# Fitting a nanobody to an IrrE N-terminal-like domain

The surface this nanobody covers is the largely hydrophobic face of a helix near the target's N-terminus, together with a neighboring strand and a patch further along the chain. The target is an IrrE N-terminal-like domain-containing protein from Oscillospiraceae, possibly just one domain of it.

Target sequence: MDATSLLVELYCQAYADGISVFSRYPVGELGAATIEMNGRYAVFIDDEQFGTAADELCALAHECGHVHTGATHAVASPYDLIERHEYRADRWAIHQLLPPERLQKALGSGGECWQLAEELGLPQHFICKAIDLYRAEGRLQ

Starting nanobody, 114 residues: QVQLVESGGGLVQAGGSLRLSCAASGSTSNIKSMGWYRQAPGKQRELVAAIVKGGILVYADSVKGRFTLSRDNAKNTVYLQMNSLKPEDTAVYYCNVLGEVQYWGQGTQVTVSS

Here is the predicted structure of the unmutated complex.
Amino acid sequence: MDATSLLVELYCQAYADGISVFSRYPVGELGAATIEMNGRYAVFIDDEQFGTAADELCALAHECGHVHTGATHAVASPYDLIERHEYRADRWAIHQLLPPERLQKALGSGGECWQLAEELGLPQHFICKAIDLYRAEGRLQ
Amino acid sequence: QVQLVESGGGLVQAGGSLRLSCAASGSTSNIKSMGWYRQAPGKQRELVAAIVKGGILVYADSVKGRFTLSRDNAKNTVYLQMNSLKPEDTAVYYCNVLGEVQYWGQGTQVTVSS
């Protein structure tokens, strides 16, 4: 399934999960942002800032990661543990878009991150993050 | 159950325009997305454009800036305005509606000559 189809599925899933998504919304240099107010989550995404569907997909998945990981932990102020929150959002997005068995299968055929990115239809930087994450978690051979 | 009626395909010269339409009828209360896929000979079917419940628009990278998807909610109809057509846009275009299951139109041929 290509990135464009995955993007549609993720938007549909966000709606099913009760996330309010506001597209074409300028959020400055961030391109996307997640805001929690009164126990409800909103995702703002400036889809024009992303050059490809794959970049938009990863950005959306990251923001949805904030919702899902924030919903399982009491959401602190925006200033609490920003680095830890970003790690958790990335981890959620990686598990969502690139399960470890899918990455392991692609690695079995060999290649550099750029070759894996072409094979998997995901941005190179996302692939590199996923490899680092899964190796740290002991999920790769 | 959802029934789809597609129209608007045809033959056009490169640089030209076409407008596709797809009207959905039947059990339309739980439509999650509506849009268009295309399939060129010998290639896999690919998503061209979709509108998700709530109004979010998604486009394939190859058509961004050239194609515009719009929806008439009163008629449960989506329109694909295809501008600046290229020979590589030649394909059978399929209307797609996602409800509880996916529904597909019969397909309409779009041919772009150079």
């Amino acid at each position: 399934m290509d990135a464009t189809s995955l993007l549609v599925e993720l938007y549909c899933q966000a709606y099913a999960d009760g996330i309010s998504v506001f597209s074409r919304y300028p959020v400055g240099e961030l391109g996307a942002a997640t805001i929690e107010m009164n126990g409800r989550y909103a995702v703002f995404i400036d889809d024009e800032q992303f050059g490809t569907a794959a970049d938009e997909l990863c950005a959306l998945a990251h923001e949805c990661g904030h919702v899902h990981t924030g919903a399982t932990h009491a959401v602190a102020s925006p200033y609490d543990l920003i680095e830890r929150h970003e790690y958790r959002a990335d981890r959620w997005a990686i598990h969502q878009l690139l399960p470890p068995e899918r990455l392991q299968k692609a690695l079995g055929s060999g290649g550099e991150c750029w070759q894996l990115a072409e094979e998997l239809g995901l941005p190179q930087h996302f692939i590199c993050k996923a490899i680092d994450l899964y190796r740290a978690e002991g999920r790769l051979q | 159950q959802v029934q789809l009626v597609e129209s608007g395909g045809g033959l056009v010269q490169a640089g030209g325009s076409l407008r596709l339409s797809c009207a959905a009828s039947g059990s339309t209360s739980n439509i999650k997305s509506m849009g268009w896929y295309r399939q060129a000979p010998g290639k896999q079917r690919e998503l061209v454009a979709a509108i998700v419940k709530g109004g979010i628009l998604v486009y394939a990278d190859s058509v961004k800036g050239r194609f515009t998807l719009s929806r008439d909610n009163a008629k449960n109809t989506v329109y694909l305005q295809m501008n600046s057509l290229k020979p590589e846009d030649t394909a059978v275009y399929y209307c797609n509606v996602l409800g509880e299951v996916q529904y597909w139109g019969q397909g309409t041929q779009v041919t772009v000559s150079s």

Numbering runs sequentially along each chain, not by an antibody scheme. Every structure and effect here is computed, and nothing is measured.

At the start, the binder's CDR2 supplies most of the contacts: A50 rests on target V8, V52 on Y11 and C12, I56 on Y11, V21 and S23, and V58 on L7, V8 and Y11. From the framework, L47 meets target T4 and V8, while D61 touches target T52 and hydrogen-bonds to the backbone of target A53. In each round, a script swaps binder residues in the incumbent, the best design so far.

Round 1. With A50->G/I56->R/L57->Y, the binder is predicted to hold the target far less firmly. No reliable pose emerges, so there are no new contacts to inspect. Glycine removes the methyl group that meets target V8, and arginine puts a charge where I56 covers target Y11 and V21. Either could hurt, while L57 has no steady contact to lose.

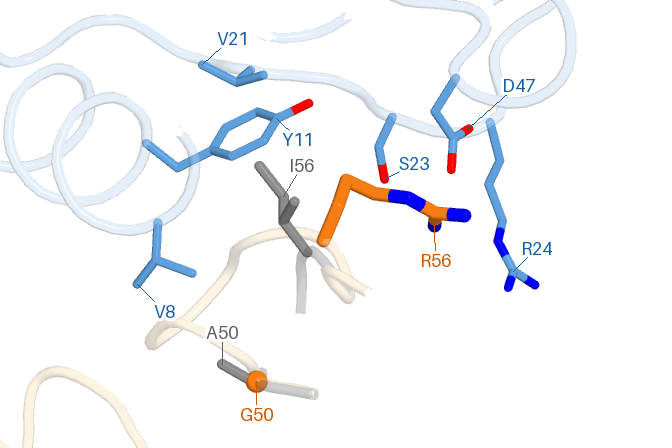
I56->R and A50->G, overlaid on the earlier pose near target V8, Y11, V21 and S23, with old side chains gray, new ones orange and target residues blue. Throughout, dashed lines are the polar contacts of just the one model drawn; a bond that most other predictions lack is treated as absent in the text.

Round 2. Carrying A50->N/V52->I, the modelled complex appears far less stable than the incumbent. Both swaps enlarge side chains facing the target helix at V8, Y11 and C12, and the binder finds no dependable placement. Crowding is a plausible cause.

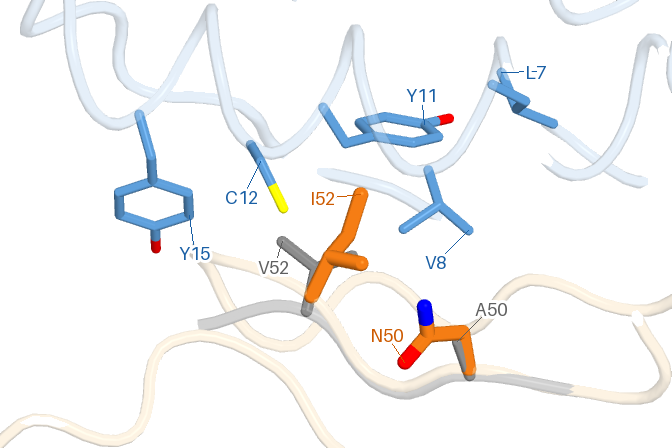
V52->I and A50->N, overlaid on the earlier pose beside target V8, Y11 and C12.

Round 3. If I31->F/K53->P is made, the binder is expected to bind better, and this becomes the incumbent. K53 only grazes target Y15, whereas proline settles against both C12 and Y15, and binder V52 now reaches target V8. A compact nonpolar ring probably suits this helix face. Position 31, in CDR1, makes no steady contact before or after.

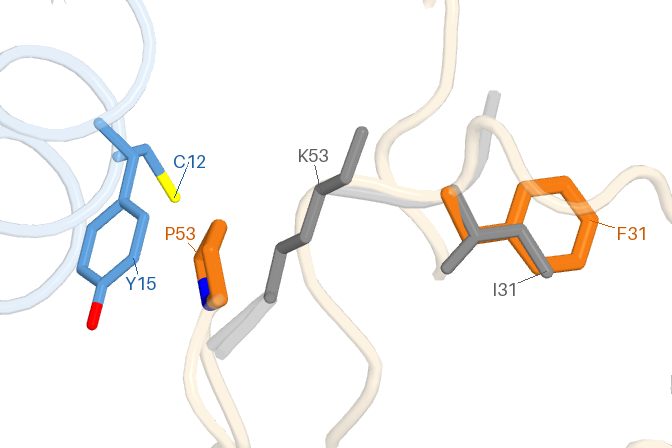
K53->P and I31->F, shown with target C12 and Y15.

Round 4. Predicted binding with K32->V/A50->L/I56->N worsens sharply, leaving no trustworthy pose. In the incumbent, K32 and A50 merely brush target C12 and V8, respectively. Leucine may be too large at 50, and polar asparagine may be a poor cover for target Y11 and V21, but the effects cannot be separated.

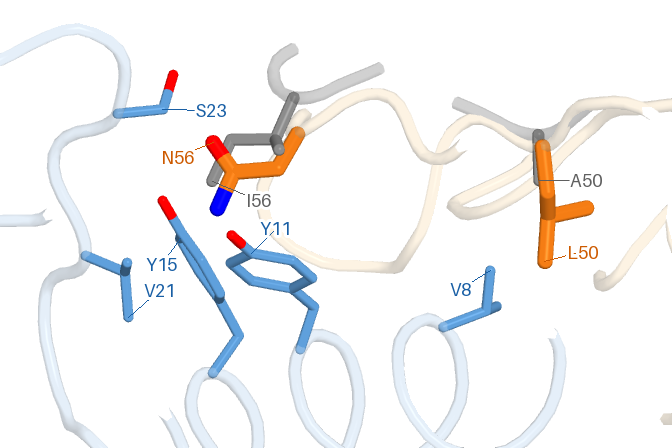
I56->N and A50->L, overlaid on the earlier pose near target V8, Y11, V21 and S23.

Round 5. Should S33->K/Y59->V be made, recognition of the target is predicted to deteriorate badly. The old contacts are faint, S33 with target V8 and C12, and Y59 with target T4 and A53, yet the variant has no convincing pose. A long, charged lysine may not fit beside the helix, or the tyrosine may support the binder's own fold.

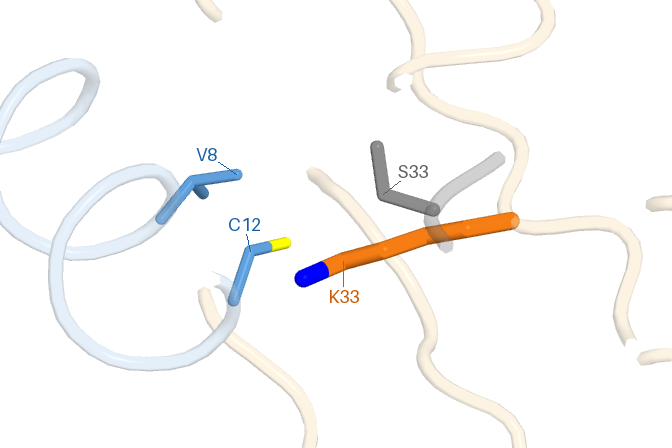
S33->K, overlaid on the earlier pose beside target V8 and C12.

Round 6. G54->Q/L98->V improves predicted binding, and both swaps are kept. Where glycine has no steady contact, Q54 lies against target Y15 and S20 and hydrogen-bonds to the backbone of I19 and V21. An amide can both donate and accept hydrogen bonds, which suits exposed backbone at the start of a strand. Position 98 in CDR3 stays off the interface, making glutamine the likelier contributor.

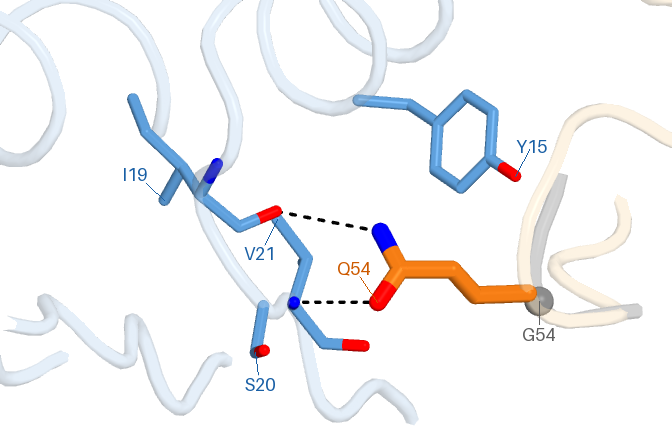
G54->Q with target Y15, I19, S20 and V21.

Round 7. With I56->D/L57->W, the binder is expected to grip the target much less firmly, and its placement becomes uncertain. Aspartate is costly to strip of water, so it probably sits badly where isoleucine covers target Y11, V21 and S23. Tryptophan also adds bulk where L57 just skims target R24.

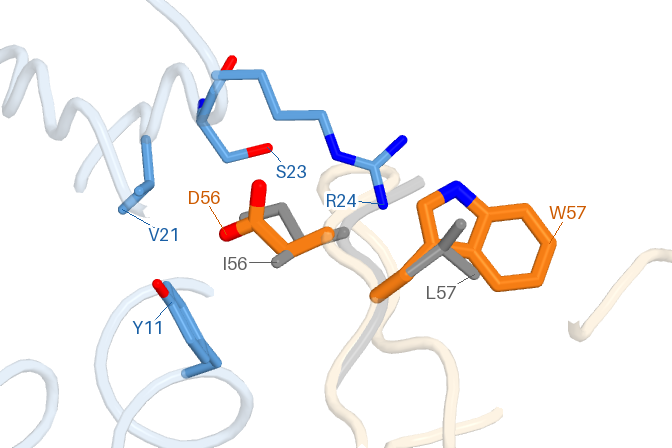
I56->D and L57->W, overlaid on the earlier pose near target Y11, V21, S23 and R24.

Round 8. Carrying I56->D/Y59->F, the computed complex appears much less stable than the incumbent, again without a reliable pose. The companion swap is mild, removing only a hydroxyl from a residue in light contact with target T4 and R24. That strengthens the suspicion that aspartate at 56 is the problem.

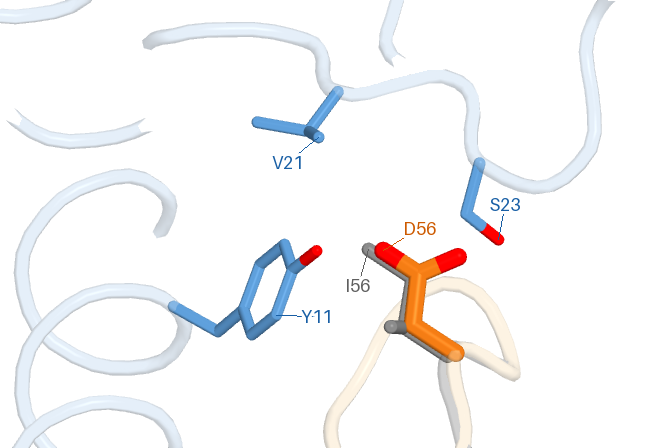
I56->D, overlaid on the earlier pose beside target Y11, V21 and S23.

Round 9. If A50->I/V52->E/P53->R is made, the binder is predicted to bind far worse. V52 and P53 together cover target V8, Y11, C12 and Y15, and with these swaps no clear arrangement remains. Two charged side chains on this uncharged patch, plus extra bulk at 50, are a likely mismatch.

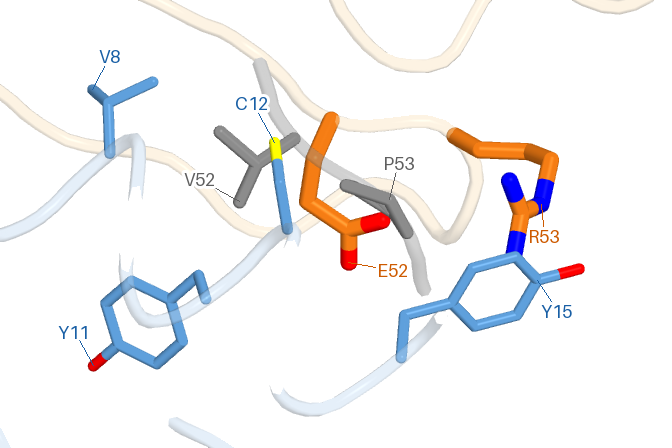
V52->E and P53->R, overlaid on the earlier pose against target V8, Y11, C12 and Y15.

Round 10. Modelled binding with P53->K/Q54->G/V98->L worsens greatly, and no firm pose is found. These reversions remove the proline on target C12 and Y15 and the glutamine bonded to the target backbone. What remains is the starting sequence plus F31, which suggests that phenylalanine alone does not account for the gain in round 3.

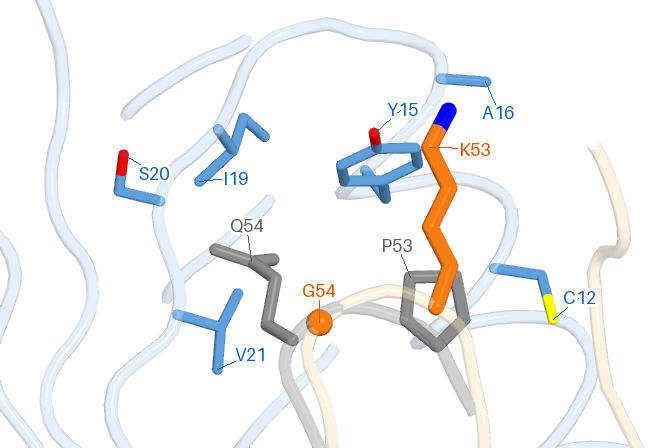
Q54->G and P53->K, overlaid on the earlier pose near target C12, Y15, I19, S20 and V21.

Round 11. Should K32->S/V52->I be made, recognition is expected to deteriorate. Serine brushes target C12 much as lysine does. Isoleucine keeps target Y11 and C12 but loses V8, and binder Q54 slips off target S20. Even one extra carbon at 52 may shift how the loop sits.

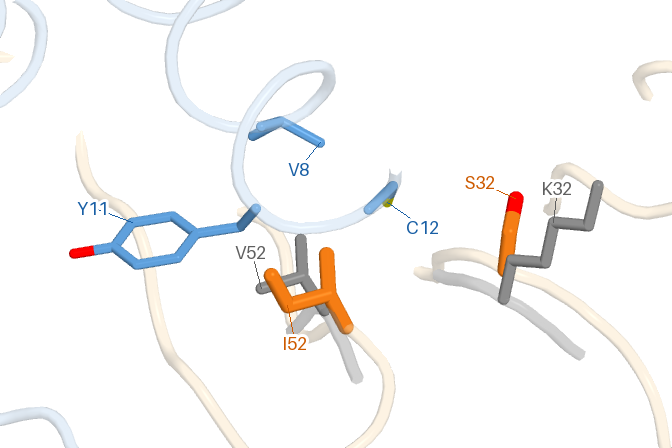
V52->I and K32->S with target V8, Y11 and C12.

Round 12. V52->A/P53->V/Y59->W weakens predicted binding. Alanine hardly reaches target V8, Y11 and C12, although V53 retains C12 and Y15, and W59 remains peripheral. Binder Q54 loses its backbone hydrogen bonds and its contact with target S20, so the residues just before it may help hold it in position.

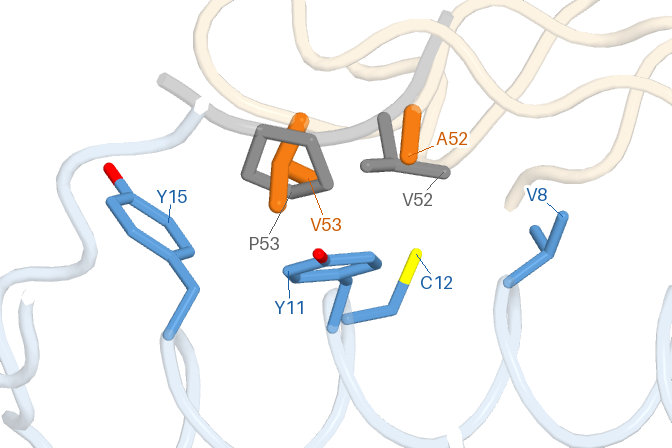
V52->A and P53->V with target V8, Y11, C12 and Y15.

Round 13. With I56->A/V101->G/Q102->E, the binder is predicted to hold the target more firmly, and all three swaps enter the incumbent. Alanine keeps target Y11 but gives up V21 and S23, while binder K64 gains a hydrogen bond to the backbone of target F50. Neither CDR3 position has a steady contact before or after. A smaller residue at 56 may let the binder settle better, though the contacts do not fully explain the gain.

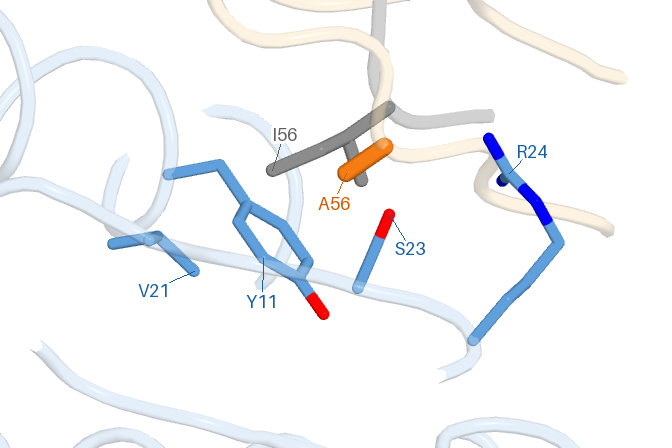
I56->A with target Y11, V21, S23 and R24.

Round 14. Carrying V52->D/G55->S, the modelled complex appears far less stable than the incumbent and has no well-defined pose. Aspartate brings a charge to valine's nonpolar seat on target V8, Y11 and C12. Serine may also strain the turn where G55 makes a backbone hydrogen bond to target R24.

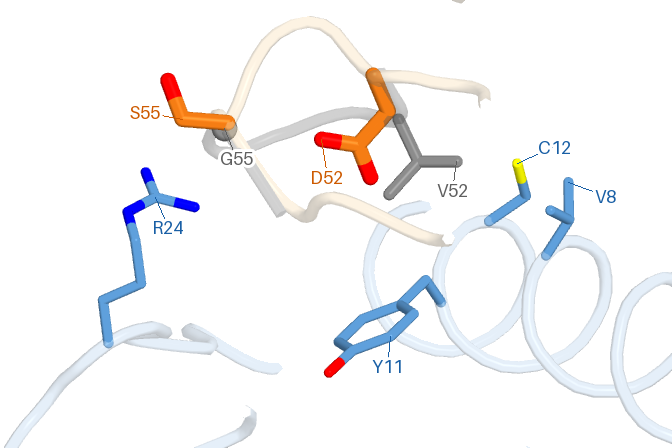
V52->D and G55->S, overlaid on the earlier pose near target V8, Y11, C12 and R24.

Round 15. If G55->P/A56->R is made, the binder is expected to bind far worse. Arginine looks productive, adding a hydrogen bond to target Y11 and salt bridges with target D47 and E56. But proline loses glycine's bond to target R24, and binder K64 loses its bond to target F50. The new charge pairs apparently cannot make up for a disturbed turn or the added bulk.

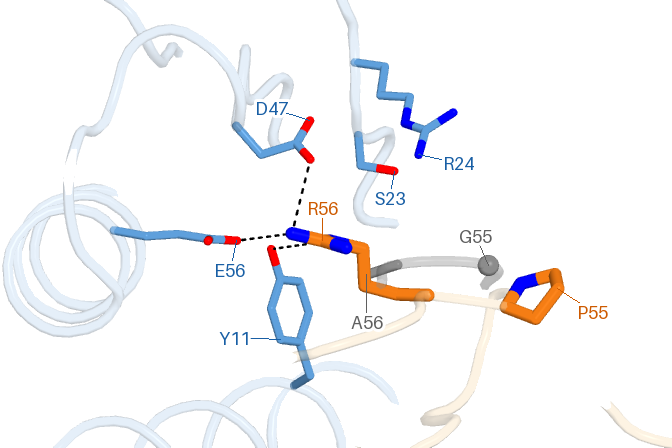
A56->R and G55->P with target Y11, S23, R24, D47 and E56.

Round 16. Computed binding with G55->E/L57->F/V58->Y worsens severely, and the binder adopts a different pose. Positions 55 and 57 both let go of target R24, and Y58 lands on target T4 and S5 instead of L7, V8 and Y11. Tyrosine may be too big for valine's place, though losing the glycine could matter as much.

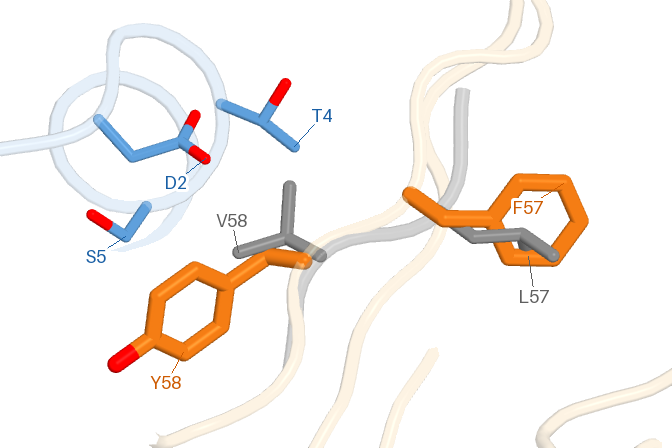
V58->Y and L57->F near target D2, T4 and S5, with the old binder overlaid on the new pose.

Round 17. Should Q54->Y/V58->L be made, recognition is predicted to deteriorate steeply. Tyrosine reaches target F22 and hydrogen-bonds to S20, but forfeits the backbone bonds to I19 and V21. Leucine keeps valine's partners. Elsewhere, binder V52 leaves target C12, binder K64 leaves target F50, and binder E46 approaches the like-charged target D2, suggesting that the larger residues nudge the whole interface.

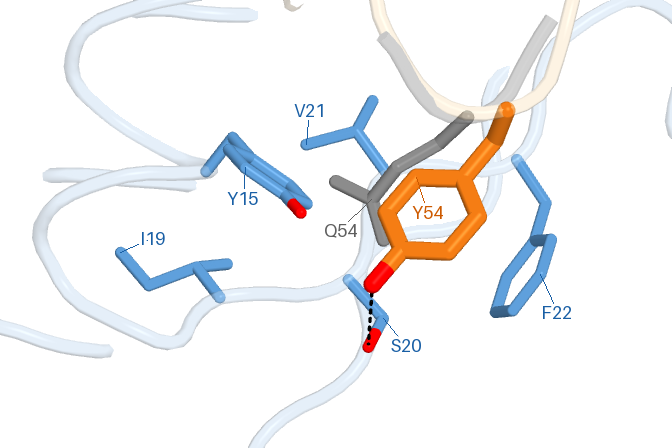
Q54->Y with target Y15, I19, S20, V21 and F22.

Round 18. K32->M/Q54->T weakens modelled binding. Position 32 moves from target C12 to Y15. Threonine contacts target Y11, V21 and S23, hydrogen-bonding to S23, but seems too short to reproduce glutamine's backbone bonds. Binder V52, A56 and K64 also lose their contacts with target C12, Y11 and F50, respectively.

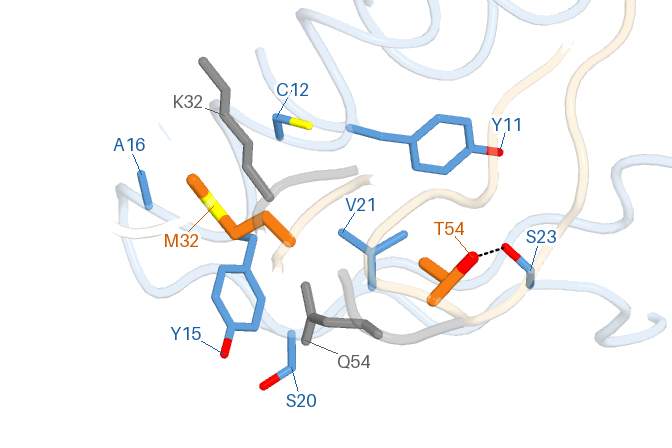
Q54->T and K32->M with target Y11, C12, Y15, V21 and S23.

The best design overall comes from round 13 and is predicted to bind far better than the start. It carries I31->F/K53->P/G54->Q/I56->A/L98->V/V101->G/Q102->E.

Final sequence: QVQLVESGGGLVQAGGSLRLSCAASGSTSNFKSMGWYRQAPGKQRELVAAIVPQGALVYADSVKGRFTLSRDNAKNTVYLQMNSLKPEDTAVYYCNVVGEGEYWGQGTQVTVSS

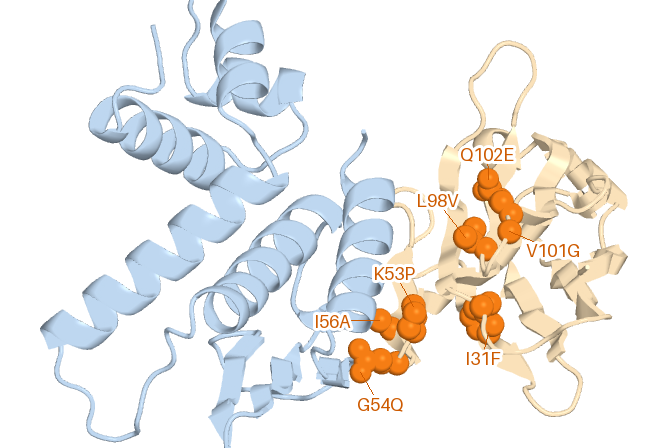
The whole final complex, with the target pale blue, the binder pale orange and side chains that differ from the start as orange spheres.

The predictions favor a CDR2 that lays compact, nonpolar side chains along the target helix: V52 on V8, Y11 and C12, P53 on C12 and Y15, A56 on Y11, and V58 on L7, V8 and Y11. Beside these, they favor glutamine at 54 to reach the backbone of target I19 and V21, and glycine at 55, which joins L57 in holding target R24. Binder K32 and L47 add contacts on the helix, while D61 and K64 bond to target backbone further along the chain.

They disfavor charge at binder positions 52, 53 and 56, added bulk at 50, 52 and 58, and replacing Q54 or G55, although every swap is tested in company, so individual blame remains an inference. Smaller is not always better either, since the variants with glycine at 50 or alanine at 52 also lose. On this surface, the predictions reward a close fit with intact backbone hydrogen bonds over the extra contacts that a large side chain can collect.